A binder for this site on the PaaI family thioesterase from Peribacillus tepidiphilus faces a mixed chemical problem. A few hydrophobic side chains lie among polar helices, charged strands and loops, and covering them means also burying polar groups that need hydrogen-bond partners. All structures and outcomes here came from computer prediction, and none was tested experimentally.

The target sequence: MQKASLQEIQDLLINLPNEDIEIIQNVVKKLVLNKDNKNTYIHKILGLEKEWRNDTLIMRMPITPLSHNTLGAVHGGIIATLLDTTMGTHANSSILPEQATVTVDLQIRYLKVANGKELTCKSRIIQKGKNIVVTEGKVLKEDGKVCAIATGSFFIIPKK

The starting nanobody: QVQLQESGGGLVQAGGSLRLSCAASGSLDGIVSMGWYRQAPGKEREFVATITINRFTIYADSVKGRFTISRDNAKNTVYLQMNSLKPEDTAVYYCAVRRLEGVDPASGKTYWGQGTQVTVSS

This is the structural model for those sequences.
Amino acid sequence: MQKASLQEIQDLLINLPNEDIEIIQNVVKKLVLNKDNKNTYIHKILGLEKEWRNDTLIMRMPITPLSHNTLGAVHGGIIATLLDTTMGTHANSSILPEQATVTVDLQIRYLKVANGKELTCKSRIIQKGKNIVVTEGKVLKEDGKVCAIATGSFFIIPKK
Amino acid sequence: QVQLQESGGGLVQAGGSLRLSCAASGSLDGIVSMGWYRQAPGKEREFVATITINRFTIYADSVKGRFTISRDNAKNTVYLQMNSLKPEDTAVYYCAVRRLEGVDPASGKTYWGQGTQVTVSS
């Protein structure tokens, strides 16, 4: 990025309200924390962290104002992103490094309002076939209540 | 960082057996698969077998039924049992470990061992 581009960003920021600046600051911090890894930008910005427990992939996502819907809860599209990322990464962990997975379908049932400080998504592989991986996922609040459940199918393709 | 130590290679007559081992050490969190590739002189490195964190095993067609991959999670060690060896199996065998450095597949990195020679004489 050239110095002229940085000055343009600075000029844009100078008149934003404090709440917008706080959101931007959080995004920039997450990008800096993840500058050396190759996570996609959406995963960096959402602040995802992973953990394996046996055959379960767990991803944790902090709740920030960036993810809020008009009611102040986590936007349903962000919950879908968390499910797709967790279930898709789990599916990708079951195939060769020379292969990739692409989402074929993702079916979500939204059960409860997703609020609090952090969401946890858990994924389990239901079946691994030659060409497709089927997974299930659920999103939980810190108190263990289930906010959403999902099933998904991921097609196995060669990497480019 | 992941460090890999292979062992178990050598010279064997056709029809014989060998067992390769690869022990992983260092930063082991995030490992999603451990496996083996091989490279014969003048050829590209090719996939042999892998075992995933979910314990799925995947084999190249050329070794199915003859090779068996297994993993000892307590020792962070992957094994390749090679039976009914053929002269075509002659190659340097490389241990390969895939680790997700972050949360998603874009963060995947493959770590390679130094290789161990397997020579199958007719």

Residues are numbered sequentially along each chain, without an antibody numbering scheme, and belong to the binder unless marked as the target's. Each design was built on the template, meaning the best binder so far, and compared with it.

Relative to the starting template, V32L/I53L/D104G showed a large loss of predicted affinity. V32 and I53 had rested against target W52, while D104 had hydrogen-bonded to target T40 and H43. Glycine removed that polar side chain and probably loosened CDR3, but the variant had no reliable pose, and the leucines may have contributed too.

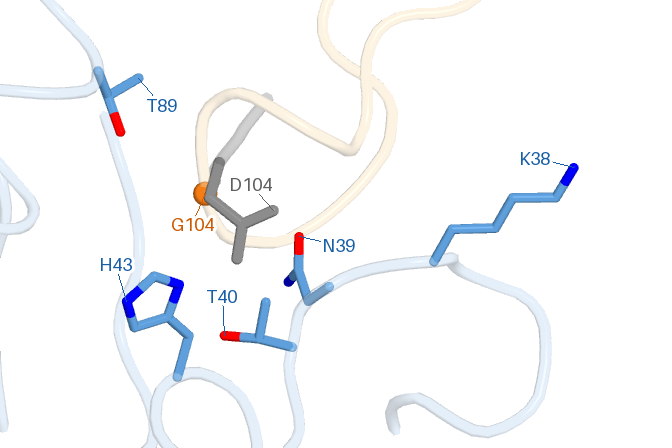
D104G laid onto the earlier pose near target N39, T40 and H43, with the old side chain gray, the new one orange and target residues blue. Dashes in these pictures mark polar contacts in a single prediction; the text goes by what most predictions agree on, which may be fewer bonds.

With F56I/I58V, predicted binding fell sharply. In CDR2, F56 had covered target S94, I125 and K128, and I58 had leaned on target L96. Both replacements were smaller and may have left this largely hydrophobic patch underfilled, though the model could not place the binder with confidence.

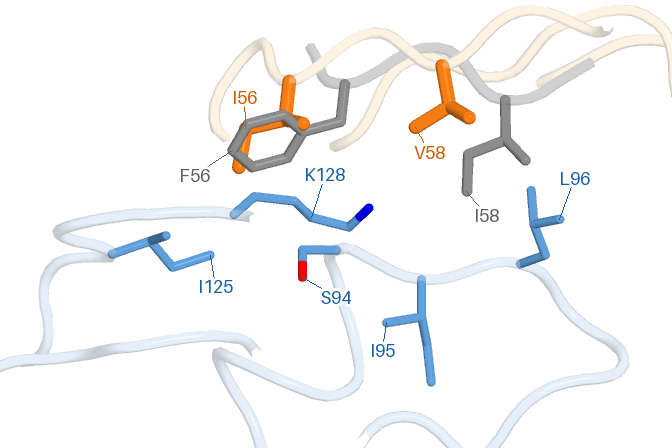
F56I/I58V near target S94, L96, I125 and K128.

Adding A106D/T110V to CDR3 was expected to tighten binding. T110 had only grazed target P97, whereas V110 packed against it, plausibly because a methyl suits a proline ring better than a hydroxyl does. A106 had brushed target K38, and D106 found no lasting partner. Elsewhere, N54 gained a hydrogen bond to target S93. The pair became part of the template.

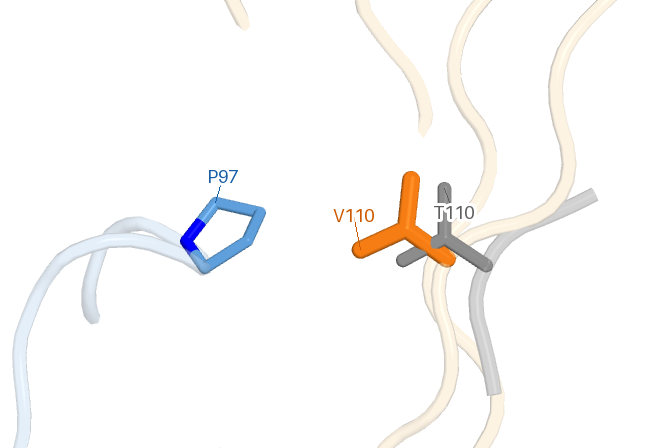
T110V beside target P97.

The computed effect of I53R/P105Q was favorable. R53 kept isoleucine's packing on target W52, while Q105 retained target G88 but gave up proline's contacts with target T89 and N92. Nearby, R55 formed a salt bridge with target D55, although N54 and F56 lost some contacts. The benefit may therefore have been indirect. Both edits were carried forward.

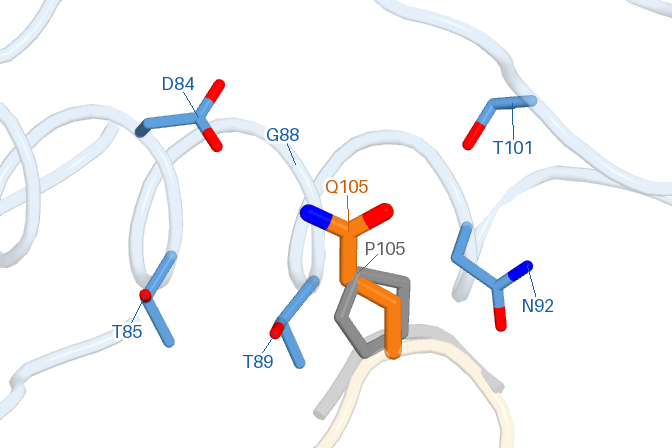
P105Q near target G88, T89 and N92.

For R53G/L100R, predicted affinity was far lower than the template's. Glycine removed the side chain lying on target W52. Arginine put a positive charge where L100 had lightly touched target K50, T89, N92 and S93. Lost packing or repulsion from the lysine could be responsible, but no dependable pose emerged to distinguish them.

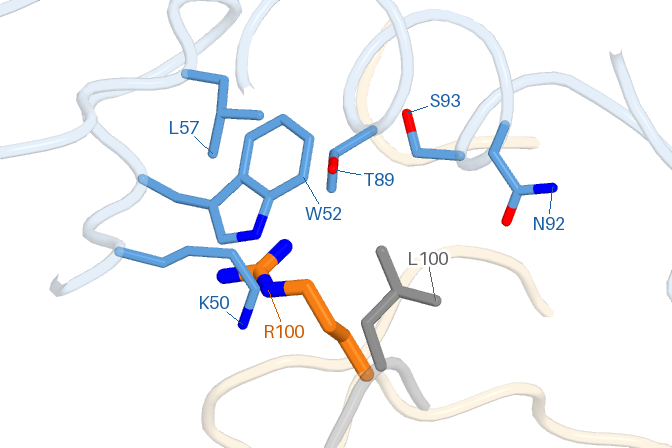
L100R laid onto the earlier pose near target K50, T89, N92 and S93.

The binder carrying F56Y/I58F suffered a large drop in modelled affinity. Y56 added target S94 to its contacts with I125 and K128, and F58 reached beyond target L96 to I95 and K128. However, the R55 salt bridge and V110's packing on target P97 disappeared. Extra bulk may have shifted the binder at the expense of contacts elsewhere.

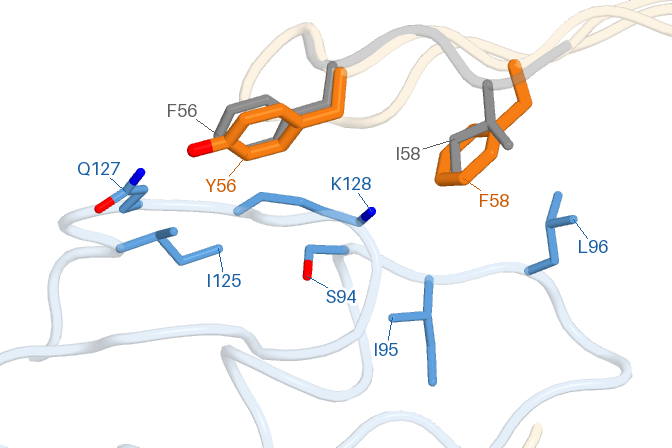
F56Y/I58F near target S94, I95, L96, I125 and K128.

Under T52H/N54H, predicted binding went down. H52 kept threonine's contact with target S94, and also reached target I95 and the backbone of target S93. H54 still hydrogen-bonded to target H90 but lost asparagine's bond to the backbone of target D55. The small amide may fit this polar spot better than a ring.

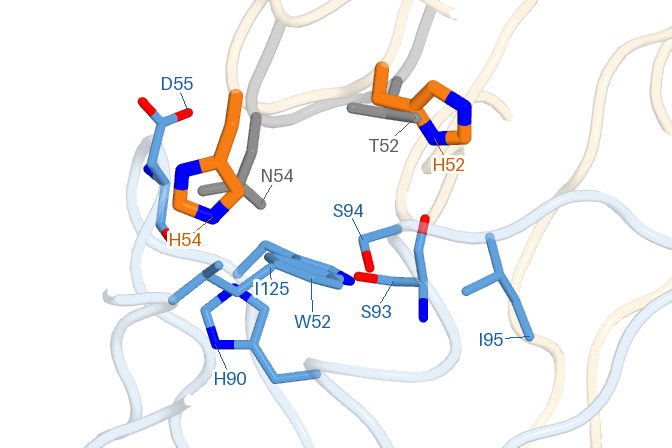
T52H/N54H near target D55, H90, S93, S94 and I95.

Introducing I58L/R98K/D104E was expected to weaken binding greatly. I58 had packed on target L96, R98 had hydrogen-bonded to target N92, and D104 had bonded to target N39 and T40. The edits preserved chemical class but changed shape or reach, which may matter for such contacts. Without a trustworthy pose, the cause remained open.

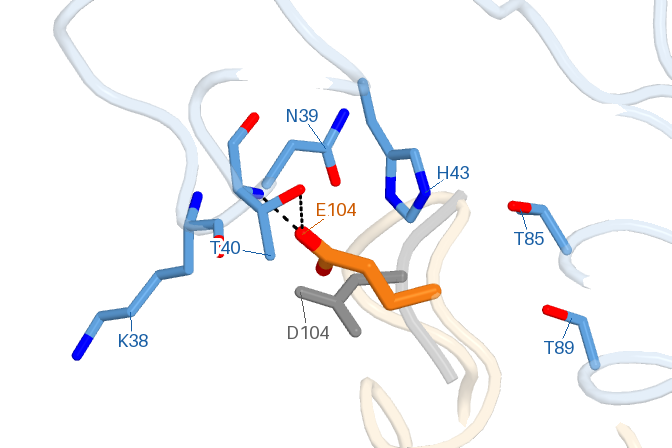
D104E near target N39, T40 and H43.

R98Y/L100Y in CDR3 was about neutral for predicted binding. Y98 stayed on target P97 but lost arginine's hydrogen bonds to target N92. Where leucine had made glancing contact, Y100 packed on target K50, T89 and S93 and hydrogen-bonded to the last two and to target N92. The R55 salt bridge was lost. Gains and losses seemingly cancelled, and the template was unchanged.

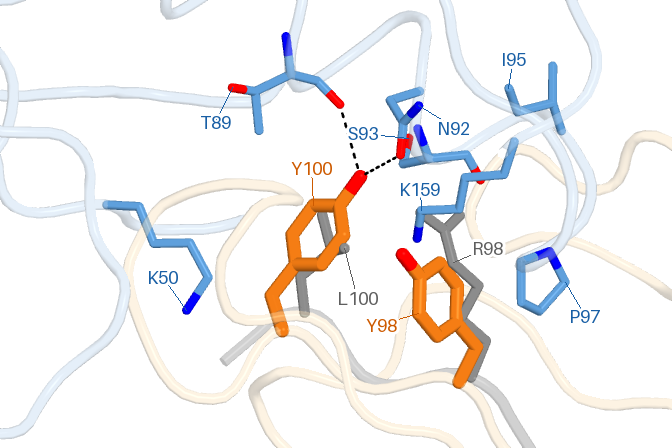
R98Y/L100Y near target K50, T89, N92, S93 and P97.

Computed affinity for V32S/R98F/Q105Y was much lower, with no convincing pose. Serine shrank the hydrophobic CDR1 contact with target W52 and S93, phenylalanine could not supply R98's side-chain hydrogen bonds, and tyrosine added bulk beside target G88. Any of these could have hurt.

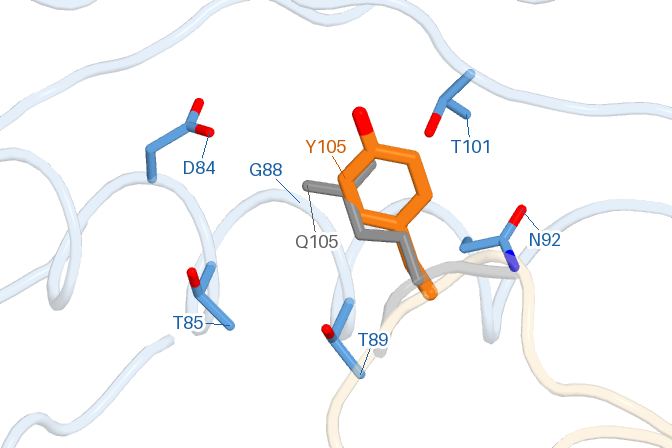
Q105Y near target G88, T89 and N92.

Against the template, I58W/R98T lost a great deal of predicted affinity, and its placement was uncertain. Tryptophan may have been too large for isoleucine's place on target L96, and threonine too short to span target N92 and P97 as arginine had.

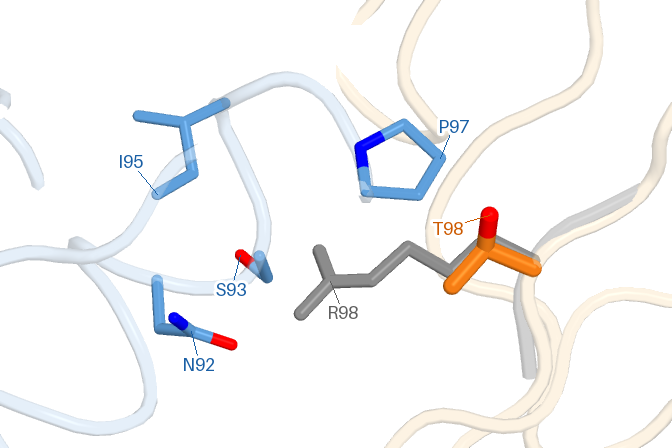
R98T laid onto the earlier pose near target N92 and P97.

With R53I/R98Y/Q105P, modelled binding declined. I53 still packed on target W52, the restored P105 regained target T89 and N92, and Y98 kept target P97 and one bond to target N92. However, N54 lost its hold on target D55. Two edits reversed an earlier gain, which may explain the decline, although Y98 could share responsibility.

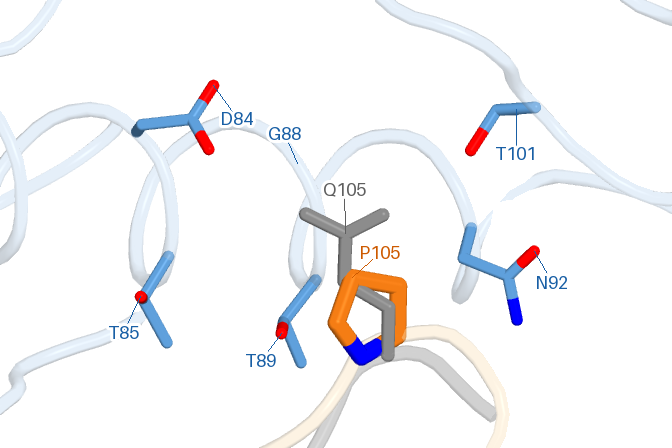
Q105P near target G88, T89 and N92.

Adding T52S/Q105F was predicted to make binding weaker. S52 still met target S94 despite losing a methyl, and F105 exchanged glutamine's contact with target G88 for target T89 and N92. The R55 salt bridge vanished. A hydrophobic ring may be a poor match for this polar helix face.

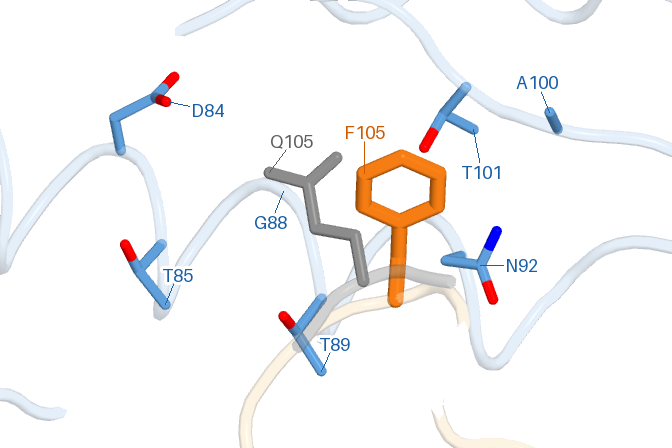
Q105F near target G88, T89 and N92.

The modelled effect of T52S/D104E was unfavorable. S52 now only skimmed target S93 and S94. E104 left aspartate's partners, target N39 and T40, and hydrogen-bonded to target T85, close to the negative charge of target D84. Repulsion there is a plausible cost, but this design shared T52S and the loss of the R55 salt bridge with the previous one.

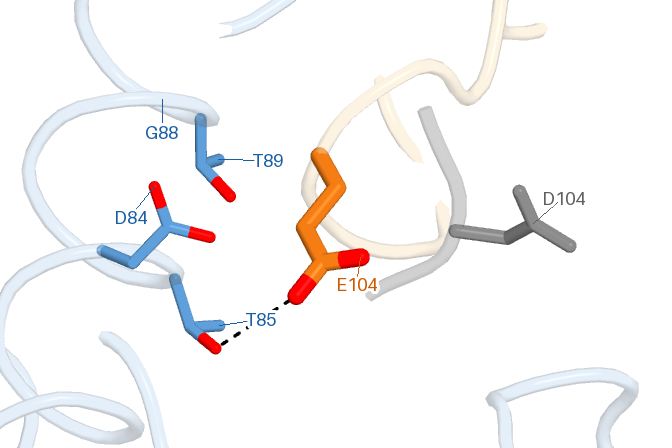
D104E near target D84, T85 and T89, with the old binder laid onto the new pose.

For L100I/G102D/V103T in CDR3, predicted affinity was higher. Unlike the loosely held leucine, I100 packed on target K50, W52 and S93, and its backbone bonded to target W52. D102 kept glycine's backbone bond to target K50 and added packing on target E49 and K50. T103 traded valine's broad contacts, including target H43 and L48, for target N37 and K38. The backbones of E101 and D104 also bonded to target K50, suggesting that a reseated loop outweighed the loss of the R55 salt bridge. All three edits entered the template.

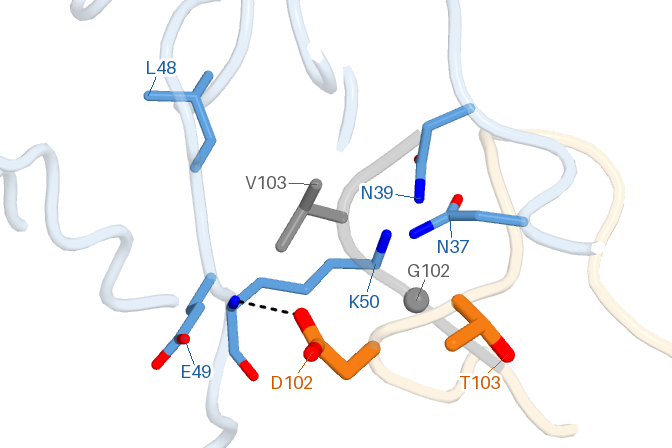
G102D/V103T near target N37, N39, E49 and K50, with the old binder laid onto the new pose.

Compared with this template, G30K/R98Y/I100T showed a steep fall in expected affinity and no reliable pose. In CDR1, lysine added bulk where G30 had grazed target W52. Tyrosine removed the arginine that bonded to the backbone of target N92 and I95, and threonine made the contact with target W52 smaller and more polar. Their separate costs could not be resolved.

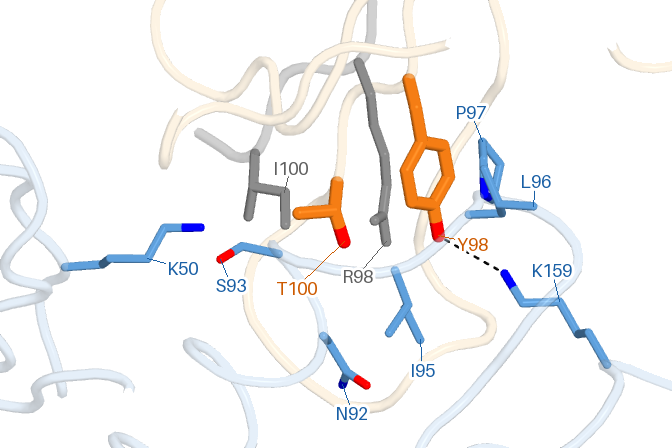
R98Y/I100T near target K50, N92, I95 and P97.

The best design overall therefore carried I53R/L100I/G102D/V103T/P105Q/A106D/T110V. Its predicted binding was far better than the starting nanobody's, and its interface was modelled with confidence. D106, initially without a steady partner, now hydrogen-bonded to target T89 and N92.

Its sequence: QVQLQESGGGLVQAGGSLRLSCAASGSLDGIVSMGWYRQAPGKEREFVATITRNRFTIYADSVKGRFTISRDNAKNTVYLQMNSLKPEDTAVYYCAVRRIEDTDQDSGKVYWGQGTQVTVSS

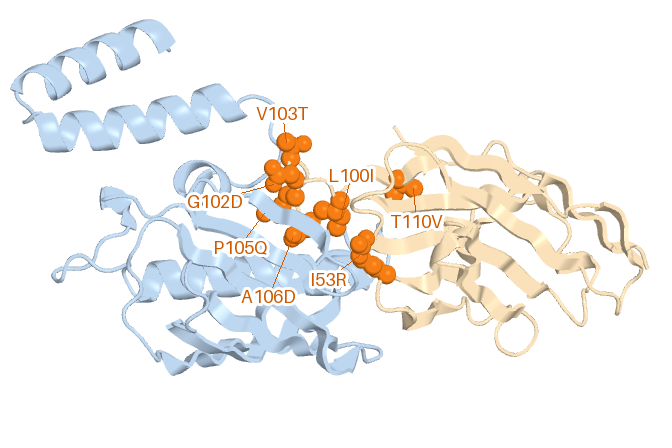
The whole final complex, with the target pale blue, the binder pale orange and side chains that differ from the start as orange spheres.

For this target, the predictions favor closely fitted hydrophobic contacts bordered by hydrogen bonds. They place V32, I100 and the long R53 side chain against target W52; F47, T50 and I58 on target L96; F56 over target I125 and K128; and V110 on target P97. Among polar contacts, they favor compact residues at 52 and 54, with threonine on target S94 and asparagine bridging target D55 and H90. Y37 bonds to target E98, R98 reaches the backbone of target N92 and I95, and the backbone of residues 101, 102 and 104 grips target K50.

The predictions discourage resizing 56 and 58, stripping side chains from around target W52, placing aromatic rings at 105, and replacing T52 or D104. Because edits always came in groups, these preferences apply most securely to the combinations tried.